Student: What is the target, and where does the binder sit?

Tutor: The target is UPF0102 protein A2Z11_01540, from the Microgenomates group. A nanobody is modelled against a site made of a helix, neighbouring strands and loops. All structures and outcomes here are computed predictions, plausible but untested by experiment.

Student: Here is the target sequence: MVDKQKTGKKGEDLAVLLLRKEGYKILDRNFHSRFGEIDIVAIDGDTLVFVEVKTRWSKEYGRPEESISPRKIRSITKVGQYYVAIREGLPQSERIDLVAIEIDENGKVARKELIKNISGW

And the starting nanobody: EVQLVESGGGLVQPGGSLTLSCAASGFIFALHNFAWYRQAPGKKRELVAAIERSGTSKYMDSVKGRFTISRDNAKNSVYLQMNSLRAEDTAVYYCARVFFFFTGLDSWGQGTLVTVSS

Modelled complex:
Amino acid sequence: MVDKQKTGKKGEDLAVLLLRKEGYKILDRNFHSRFGEIDIVAIDGDTLVFVEVKTRWSKEYGRPEESISPRKIRSITKVGQYYVAIREGLPQSERIDLVAIEIDENGKVARKELIKNISGW
Amino acid sequence: EVQLVESGGGLVQPGGSLTLSCAASGFIFALHNFAWYRQAPGKKRELVAAIERSGTSKYMDSVKGRFTISRDNAKNSVYLQMNSLRAEDTAVYYCARVFFFFTGLDSWGQGTLVTVSS
């Protein structure tokens, strides 16, 4: 139980490092509202980016998730619209990105991937 | 209460032009994205053009180069300039407030009829 909480935090920390390496500016982590939460809020150039982080151990059962469910996209959308309503000086273009972190049985990072604009039109 | 009121529809000959307007009220206009949708009789409602808070616009392929969406944050208004109209553009046109990423429609107007007929 405790290991899953530490694993989630490790995945988000790794995601922040990856995003910074890719030139993103991190604005917030774990932003919460009554509509849900956003794992990371960042800026990539002139775009406000809402980032979902998924952390997996090895090859979990079922299909690999390289997308965000429609329900989660709706939640991120509502939280994101709230975010821009209460903040100033933000970029006026928006995007959702996904960071997928795979951690092997030894606790090492097996894969880390940034998937840009997963909710595009 | 959120209101979107379309105007500017009418009867026009093929090759003609119309400007549709959408007046918005009941919310902070500058914080939202907008789109024009249309629905012809017996067809599904389809996205025609969309405009983000930034002013960035997107168009369906069949109207690209003929239609221009714009917004005026000072007048709380969205516009659709339609040029080189064709019979297949005949439809009721709806102004919509849309969620970020166009994941769903939040609110619609009542629509304005555009008829392109020789």
């Amino acid at each position: 139980m405790v290991d899953k909480q530490k694993t989630g935090k490790k995945g988000e920390d790794l995601a922040v490092l990856l995003l910074r390496k890719e030139g993103y500016k991190i604005l917030d982590r774990n932003f919460h509202s009554r509509f849900g939460e956003i794992d990371i809020v960042a800026i990539d150039g002139d775009t406000l980016v809402f980032v979902e982080v998924k952390t997996r151990w090895s090859k979990e059962y079922g299909r690999p998730e390289e997308s965000i469910s429609p329900r989660k996209i709706r939640s991120i959308t509502k939280v994101g619209q709230y975010y821009v309503a209460i903040r100033e000086g933000l970029p006026q273009s928006e995007r959702i990105d996904l960071v997928a972190i795979e951690i092997d049985e030894n606790g090492k990072v097996a894969r880390k991937e940034l998937i840009k604009n997963i909710s595009g039109w | 209460e959120v209101q979107l009121v379309e105007s500017g529809g009418g009867l026009v000959q093929p090759g003609g032009s119309l400007t549709l307007s959408c007046a918005a009220s009941g919310f902070i206009f500058a914080l939202h994205n907008f789109a024009w949708y249309r629905q012809a009789p017996g067809k599904k409602r389809e996205l025609v053009a969309a405009i983000e808070r930034s002013g960035t616009s997107k168009y369906m392929d069949s109207v690209k180069g003929r239609f221009t969406i714009s917004r005026d944050n000072a007048k709380n208004s969205v516009y659709l300039q339609m040029n080189s109209l064709r019979a297949e553009d005949t439809a009721v046109y709806y102004c919509a407030r849309v969620f970020f990423f166009f994941t769903g429609l939040d609110s619609w107007g009542q629509g304005t009829l555009v008829t392109v007929s020789s």

Each step mutates the reference, the best design so far. What do N33D in CDR1 and T56I in CDR2 do?

Tutor: Predicted binding is reduced. N33 only grazes target E94, and T56 target S93; the variant cannot be placed reliably. Aspartate near that glutamate may bring repulsion, but neither mutation is tested alone.

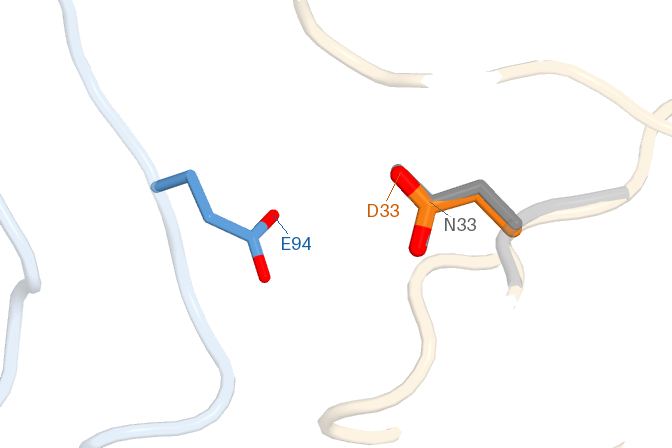
N33D near target E94, overlaid on the reference pose, with the old side chain gray, the new orange and the target blue. These views use one predicted model apiece and draw its polar contacts as dashes; the discussion ignores those that don't recur across predictions.

Student: What about R53Y and S54L in CDR2?

Tutor: The modelled interface deteriorates. R53 forms a salt bridge with target E94 and a hydrogen bond to the target's P91 backbone, while S54 hydrogen-bonds to target Q92 and S93. No dependable pose remains, perhaps because this polar network is disrupted.

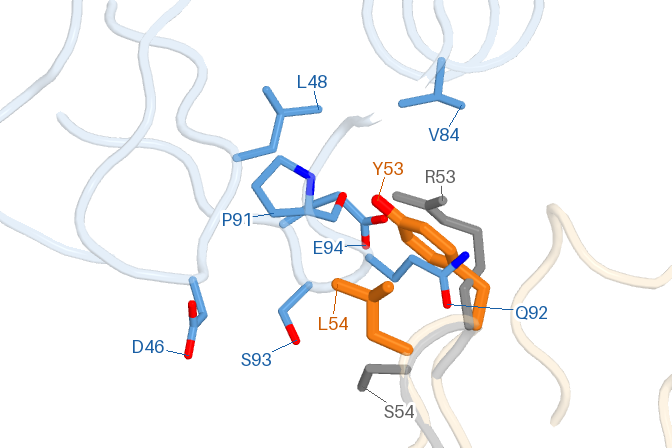
R53Y and S54L overlaid near target P91, Q92, S93 and E94.

Student: And R53Y with its neighbour E52L?

Tutor: This pair is expected to reduce affinity. Leucine removes a negative charge near target E94, but tyrosine cannot reproduce arginine's salt bridge, which may explain why the binder's placement becomes uncertain.

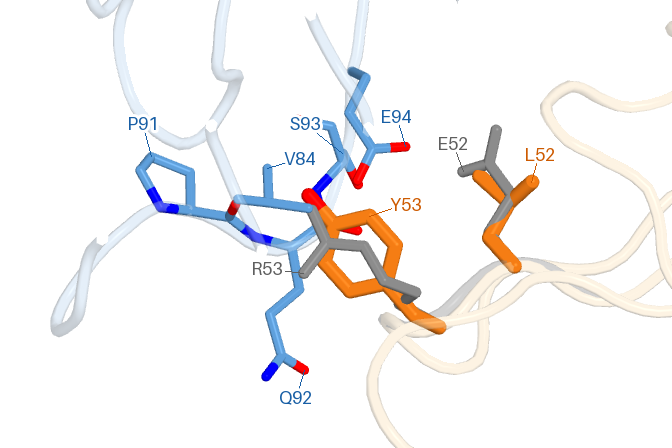
E52L and R53Y overlaid near target V84, Q92 and E94.

Student: How does R53K fare with F102V in CDR3?

Tutor: It is predicted to be a harmful combination. Lysine keeps the charge facing target E94 but has fewer hydrogen-bonding options, and valine offers target W121 less surface than F102 does. Without a trustworthy pose, either remains suspect.

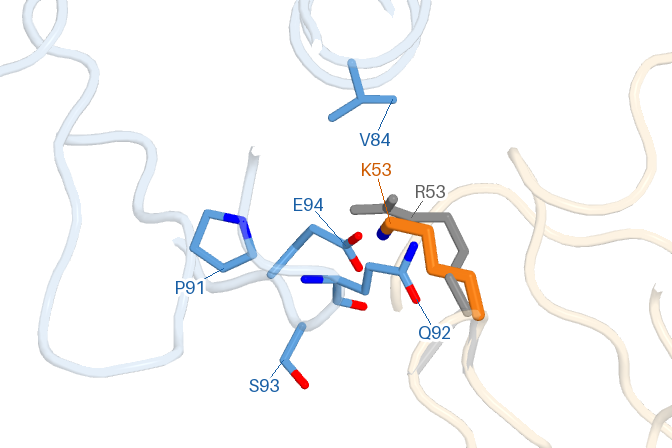
R53K overlaid near target P91, Q92 and E94.

Student: What does S57T in CDR2 do alone?

Tutor: It reduces predicted binding and leaves the pose unresolved. S57 has no consistent contact with the target, so the contacts offer no explanation.

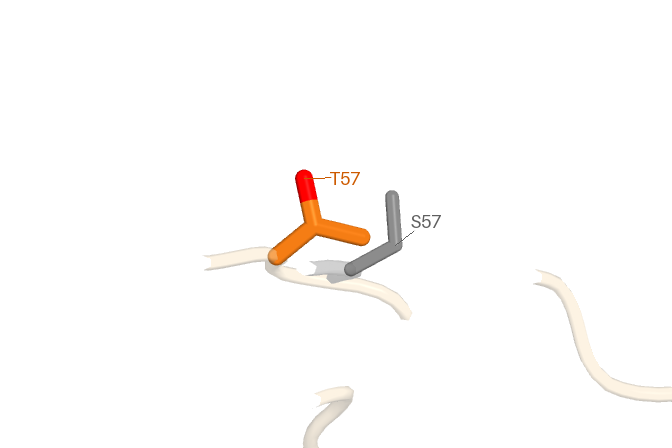
S57T, with no target residue close enough to draw.

Student: And F100Y in CDR3?

Tutor: That mutation is predicted to be harmful. F100 nestles against target G80, Q81, V84 and E94, whereas the tyrosine variant finds no clear placement. Its added hydroxyl may lack room or a hydrogen-bond partner between helix and strand.

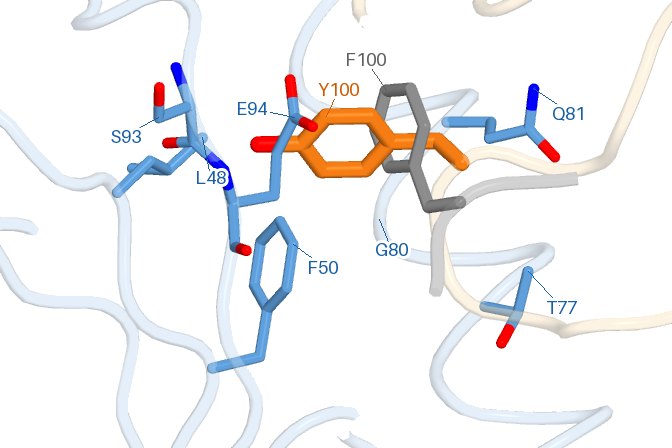
F100Y overlaid among target F50, G80, Q81 and E94.

Student: What follows from F102R and T103L in the same loop?

Tutor: Predicted binding is reduced. F102 rests on target W121 and T103 on target I73, but their replacements cannot be located reliably. Exchanging an aromatic ring for a charge, or enlarging threonine, could spoil that fit.

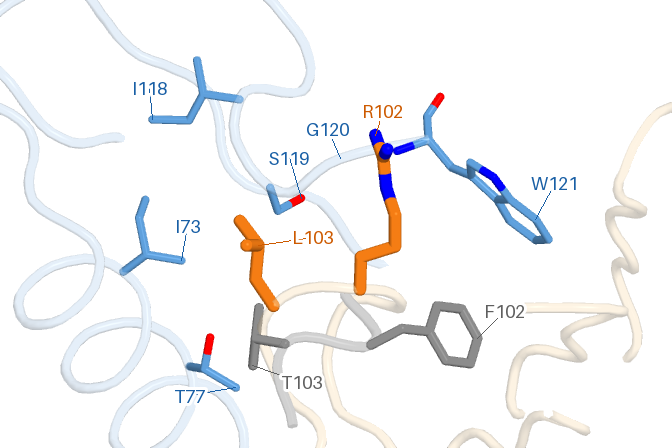
F102R and T103L near target I73, T77 and W121.

Student: What about two histidines, F100H and T103H?

Tutor: The modelled interface deteriorates, with no settled pose. Histidine is more polar than F100 and bulkier than T103, so it may fit poorly beside target V84 and I73, respectively.

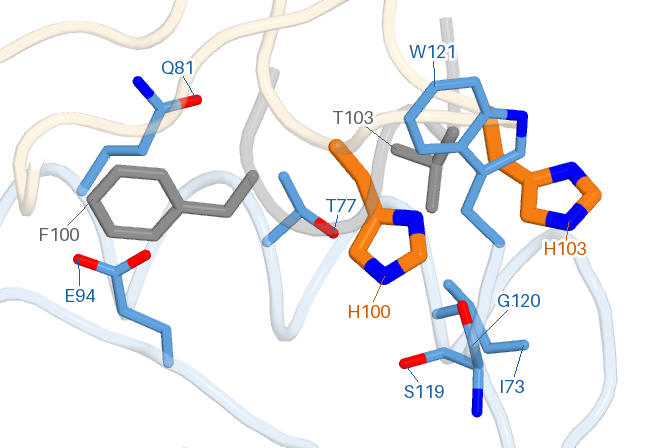
F100H and T103H overlaid near target I73, T77, Q81 and E94.

Student: And H32Y in CDR1 with F99L in CDR3?

Tutor: Predicted binding is improved, and this becomes the reference. H32 merely brushes target Q81, whereas Y32 lies against it. L99 keeps phenylalanine's contact with target T77 and also reaches Q81. Elsewhere, the binder's L31 backbone gains a hydrogen bond to target Q81, and F100 meets target F50. Together the mutations seem to seat the loops better against the helix.

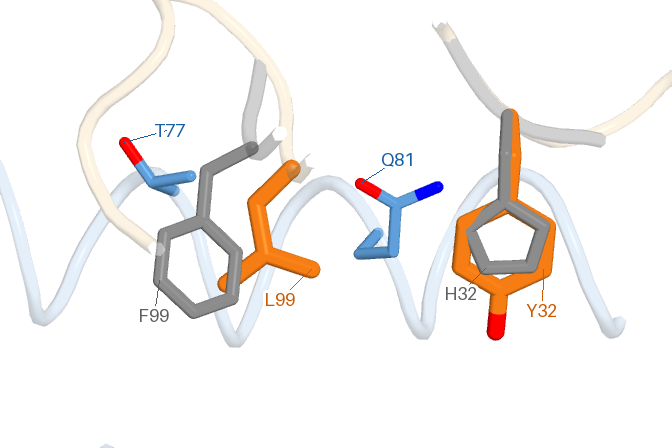
H32Y and F99L beside target T77 and Q81.

Student: From there, what do Y32W and F100Y do?

Tutor: They are expected to reduce affinity greatly. Y32 and F100 both lean on target Q81, and F100 also hydrogen-bonds to it through backbone. The variant has no reliable pose; larger rings may crowd this area, consistent with F100Y alone.

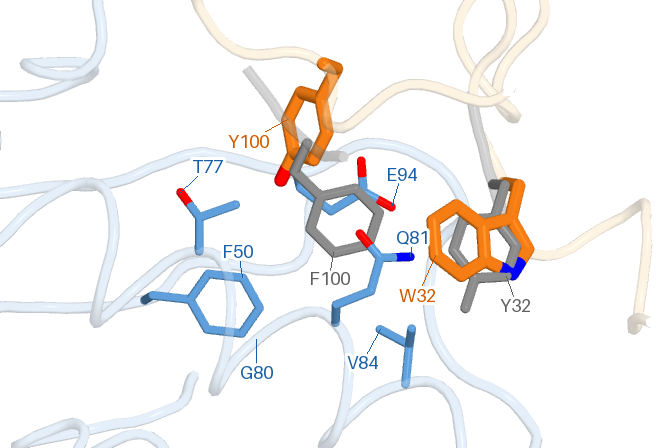
Y32W and F100Y overlaid near target F50, Q81 and V84.

Student: What about R53K by itself?

Tutor: Predicted binding is sharply reduced. Arginine links the target's P91 backbone, Q92 and E94, while lysine yields no convincing placement. Positive charge alone appears insufficient: arginine's reach and flat, multi-donor tip probably matter.

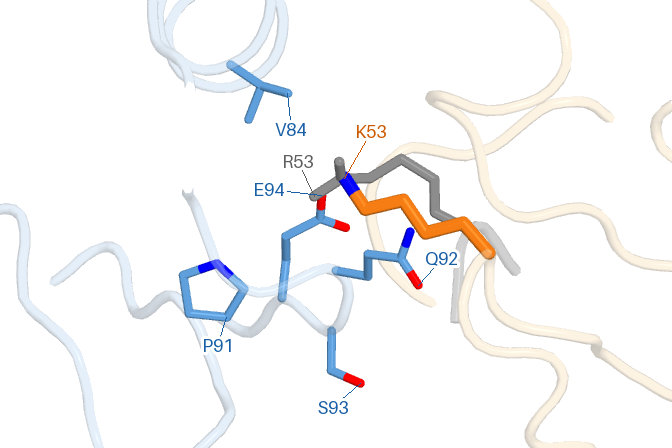
R53K beside target P91, Q92 and E94.

Student: And R53L with T103L?

Tutor: The modelled interface deteriorates severely, leaving the pose undefined. Leucine side chains can supply neither R53's salt bridge to target E94 nor the hydrogen bond T103 makes to target T77 in this reference. Either loss could contribute.

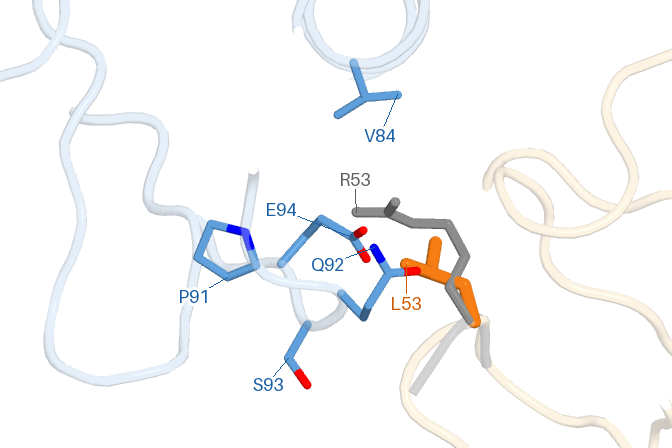
R53L overlaid near target V84, P91 and E94.

Student: How do F100W and F101N fare?

Tutor: They are predicted to be very harmful. F101 is cradled by target F50, T77, E94, R95, I96 and S119. Small, polar asparagine probably underfills that space, while tryptophan may overfill F100's neighbouring niche. The variant's contacts are too uncertain to tell.

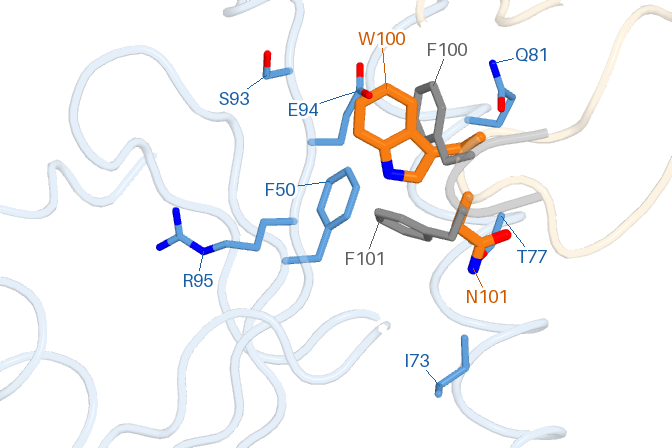
F100W and F101N overlaid near target F50, T77, E94 and R95.

Student: What does E52K in CDR2 do?

Tutor: It is expected to enhance affinity greatly, and it joins the reference. E52 touches and hydrogen-bonds to target W121; K52 keeps the packing. Binder T103 gains contact with target R74, while S54 loses its hold on target Q92. These changes hardly explain so large a gain. Charge is a likelier reason, since E52 lies near the like-charged target E94 in the starting model.

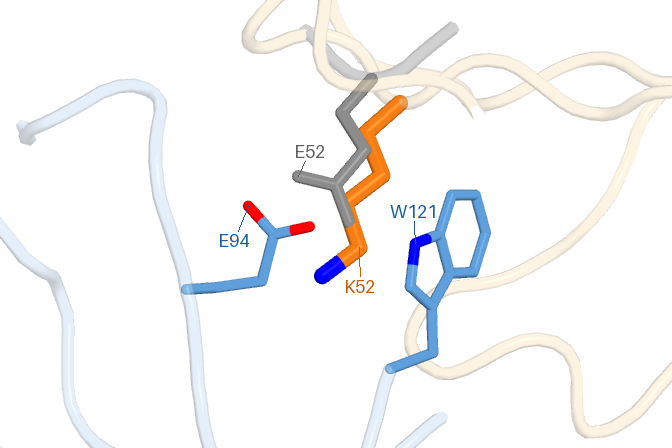
E52K beside target E94 and W121.

Student: And S54T with F101L?

Tutor: Predicted binding is much reduced, with no credible pose. Threonine adds a branch where S54 meets target S93, and leucine may not fill the space F101 occupies by target F50 and I96. Their effects cannot be separated.

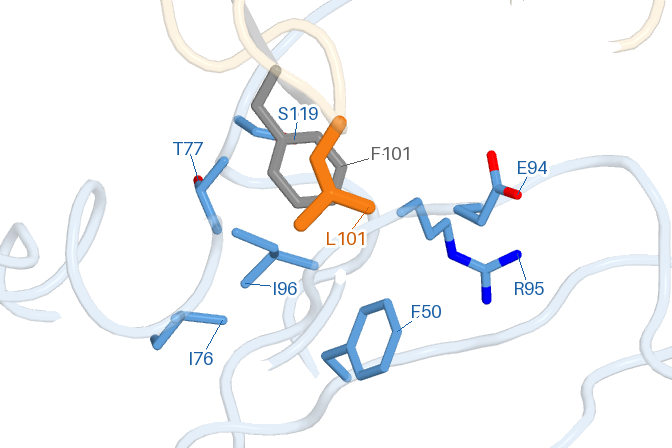
F101L among target F50, T77, I96 and S119.

Student: What about F100L and F102M?

Tutor: Predicted binding is essentially unchanged, so the reference stays. L100 loses target F50 but keeps phenylalanine's other contacts, and M102 still lies on target W121. Nearby contacts shift a little. Nonpolar side chains of suitable size seem adequate here, even without rings.

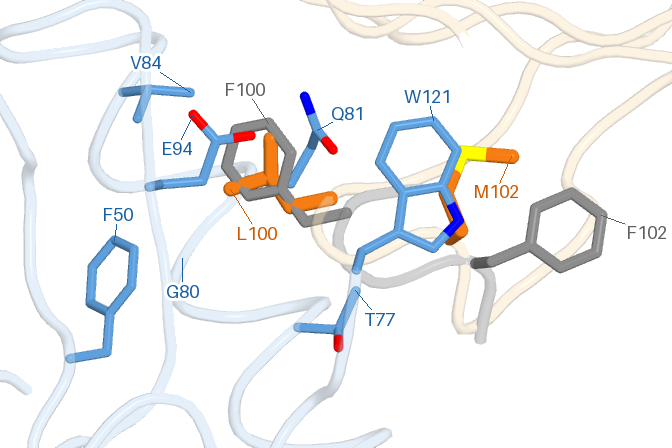
F100L and F102M near target F50, Q81, V84 and W121.

Student: And F100L paired with K52Y?

Tutor: The modelled interface deteriorates markedly. Y52 touches target S93 instead of W121, and L100 loses target F50 and V84. Since F100L is tolerated in the previous step, suspicion falls on losing lysine's charge and packing, though K52Y is not isolated.

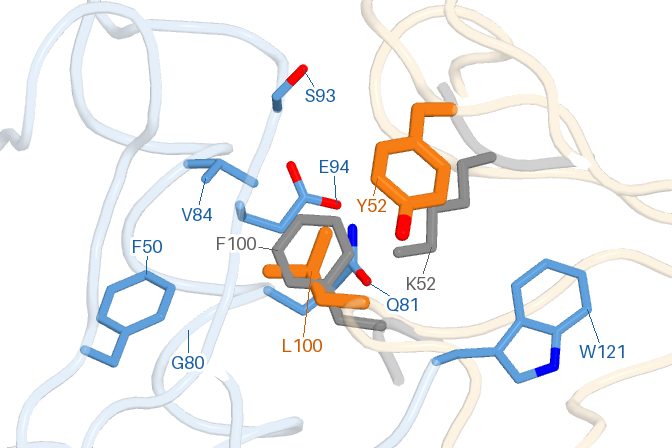
K52Y and F100L near target V84, S93, E94 and W121.

Student: What happens with S57T and, in CDR3, G104L?

Tutor: The modelled interface improves, and both enter the reference. G104 has no steady partner, whereas L104 lies against target R74 and K78, whose long side chains offer nonpolar surface. Binder T103 gives up target R74, and S54 regains target Q92. Position 57 only skims target W121 before and after. Leucine looks the likelier contributor, but it is never tested alone.

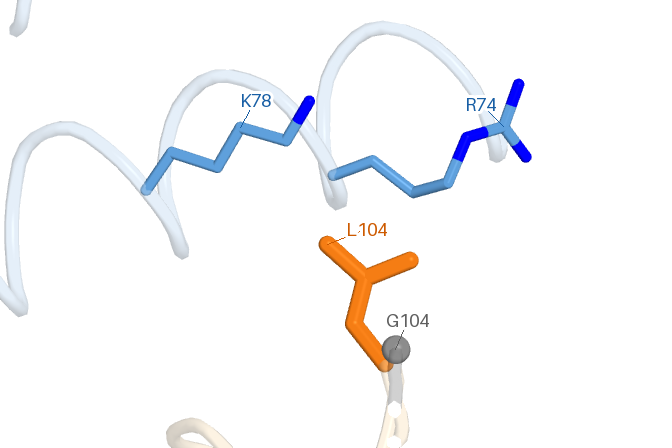
G104L beside target R74 and K78.

Student: What about L99I?

Tutor: It is predicted to be strongly harmful. Both isomers touch target T77 and Q81, but neighbouring binder F100 loses its backbone hydrogen bond to target Q81 while gaining contact with T77. Isoleucine branches closer to the backbone, which may distort the loop.

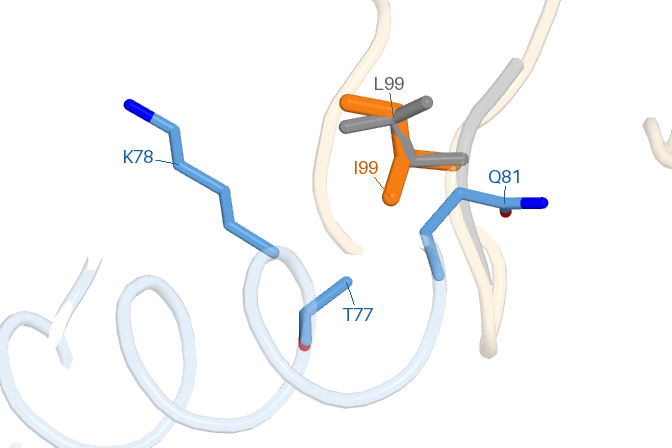
L99I beside target T77, K78 and Q81.

Student: Which design is best overall?

Tutor: The one carrying H32Y, E52K, S57T, F99L and G104L. Its predicted binding is greatly improved over the start, although confidence in the modelled interface is moderate.

Its sequence is: EVQLVESGGGLVQPGGSLTLSCAASGFIFALYNFAWYRQAPGKKRELVAAIKRSGTTKYMDSVKGRFTISRDNAKNSVYLQMNSLRAEDTAVYYCARVLFFFTLLDSWGQGTLVTVSS

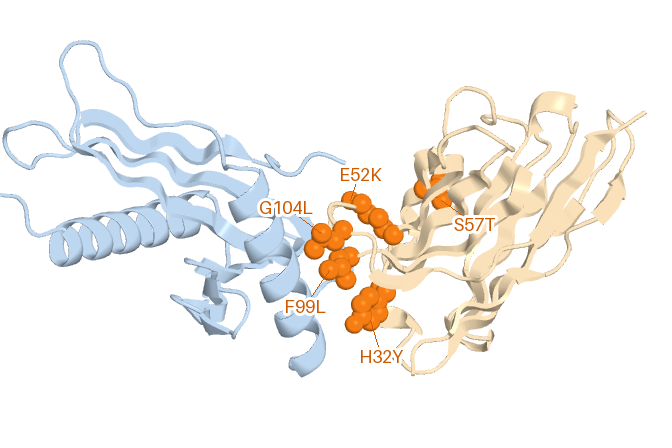
The final complex, with the target pale blue, the binder pale orange and the side chains that differ from the start as orange spheres.

Student: So what does this target want from a binder?

Tutor: The predictions favor a nonpolar CDR3 core. F100 and F101 fill the space between the target's helix and strands, and F102 covers target W121; leucine at 100 and methionine at 102 are tolerated together. Along the helix, they favor Y32 and L99 against target Q81, T103 hydrogen-bonding to target T77, and L104 against target R74 and K78.

In CDR2 they favor positive charge: lysine at 52 beside target W121, and specifically arginine at 53 for target E94 and the P91 backbone. They argue against glutamate at binder position 52, replacing R53, tyrosine at 100 and isoleucine at 99. Less certainly, because those mutations come only in pairs, they also disfavor shrinking F101 or enlarging T103.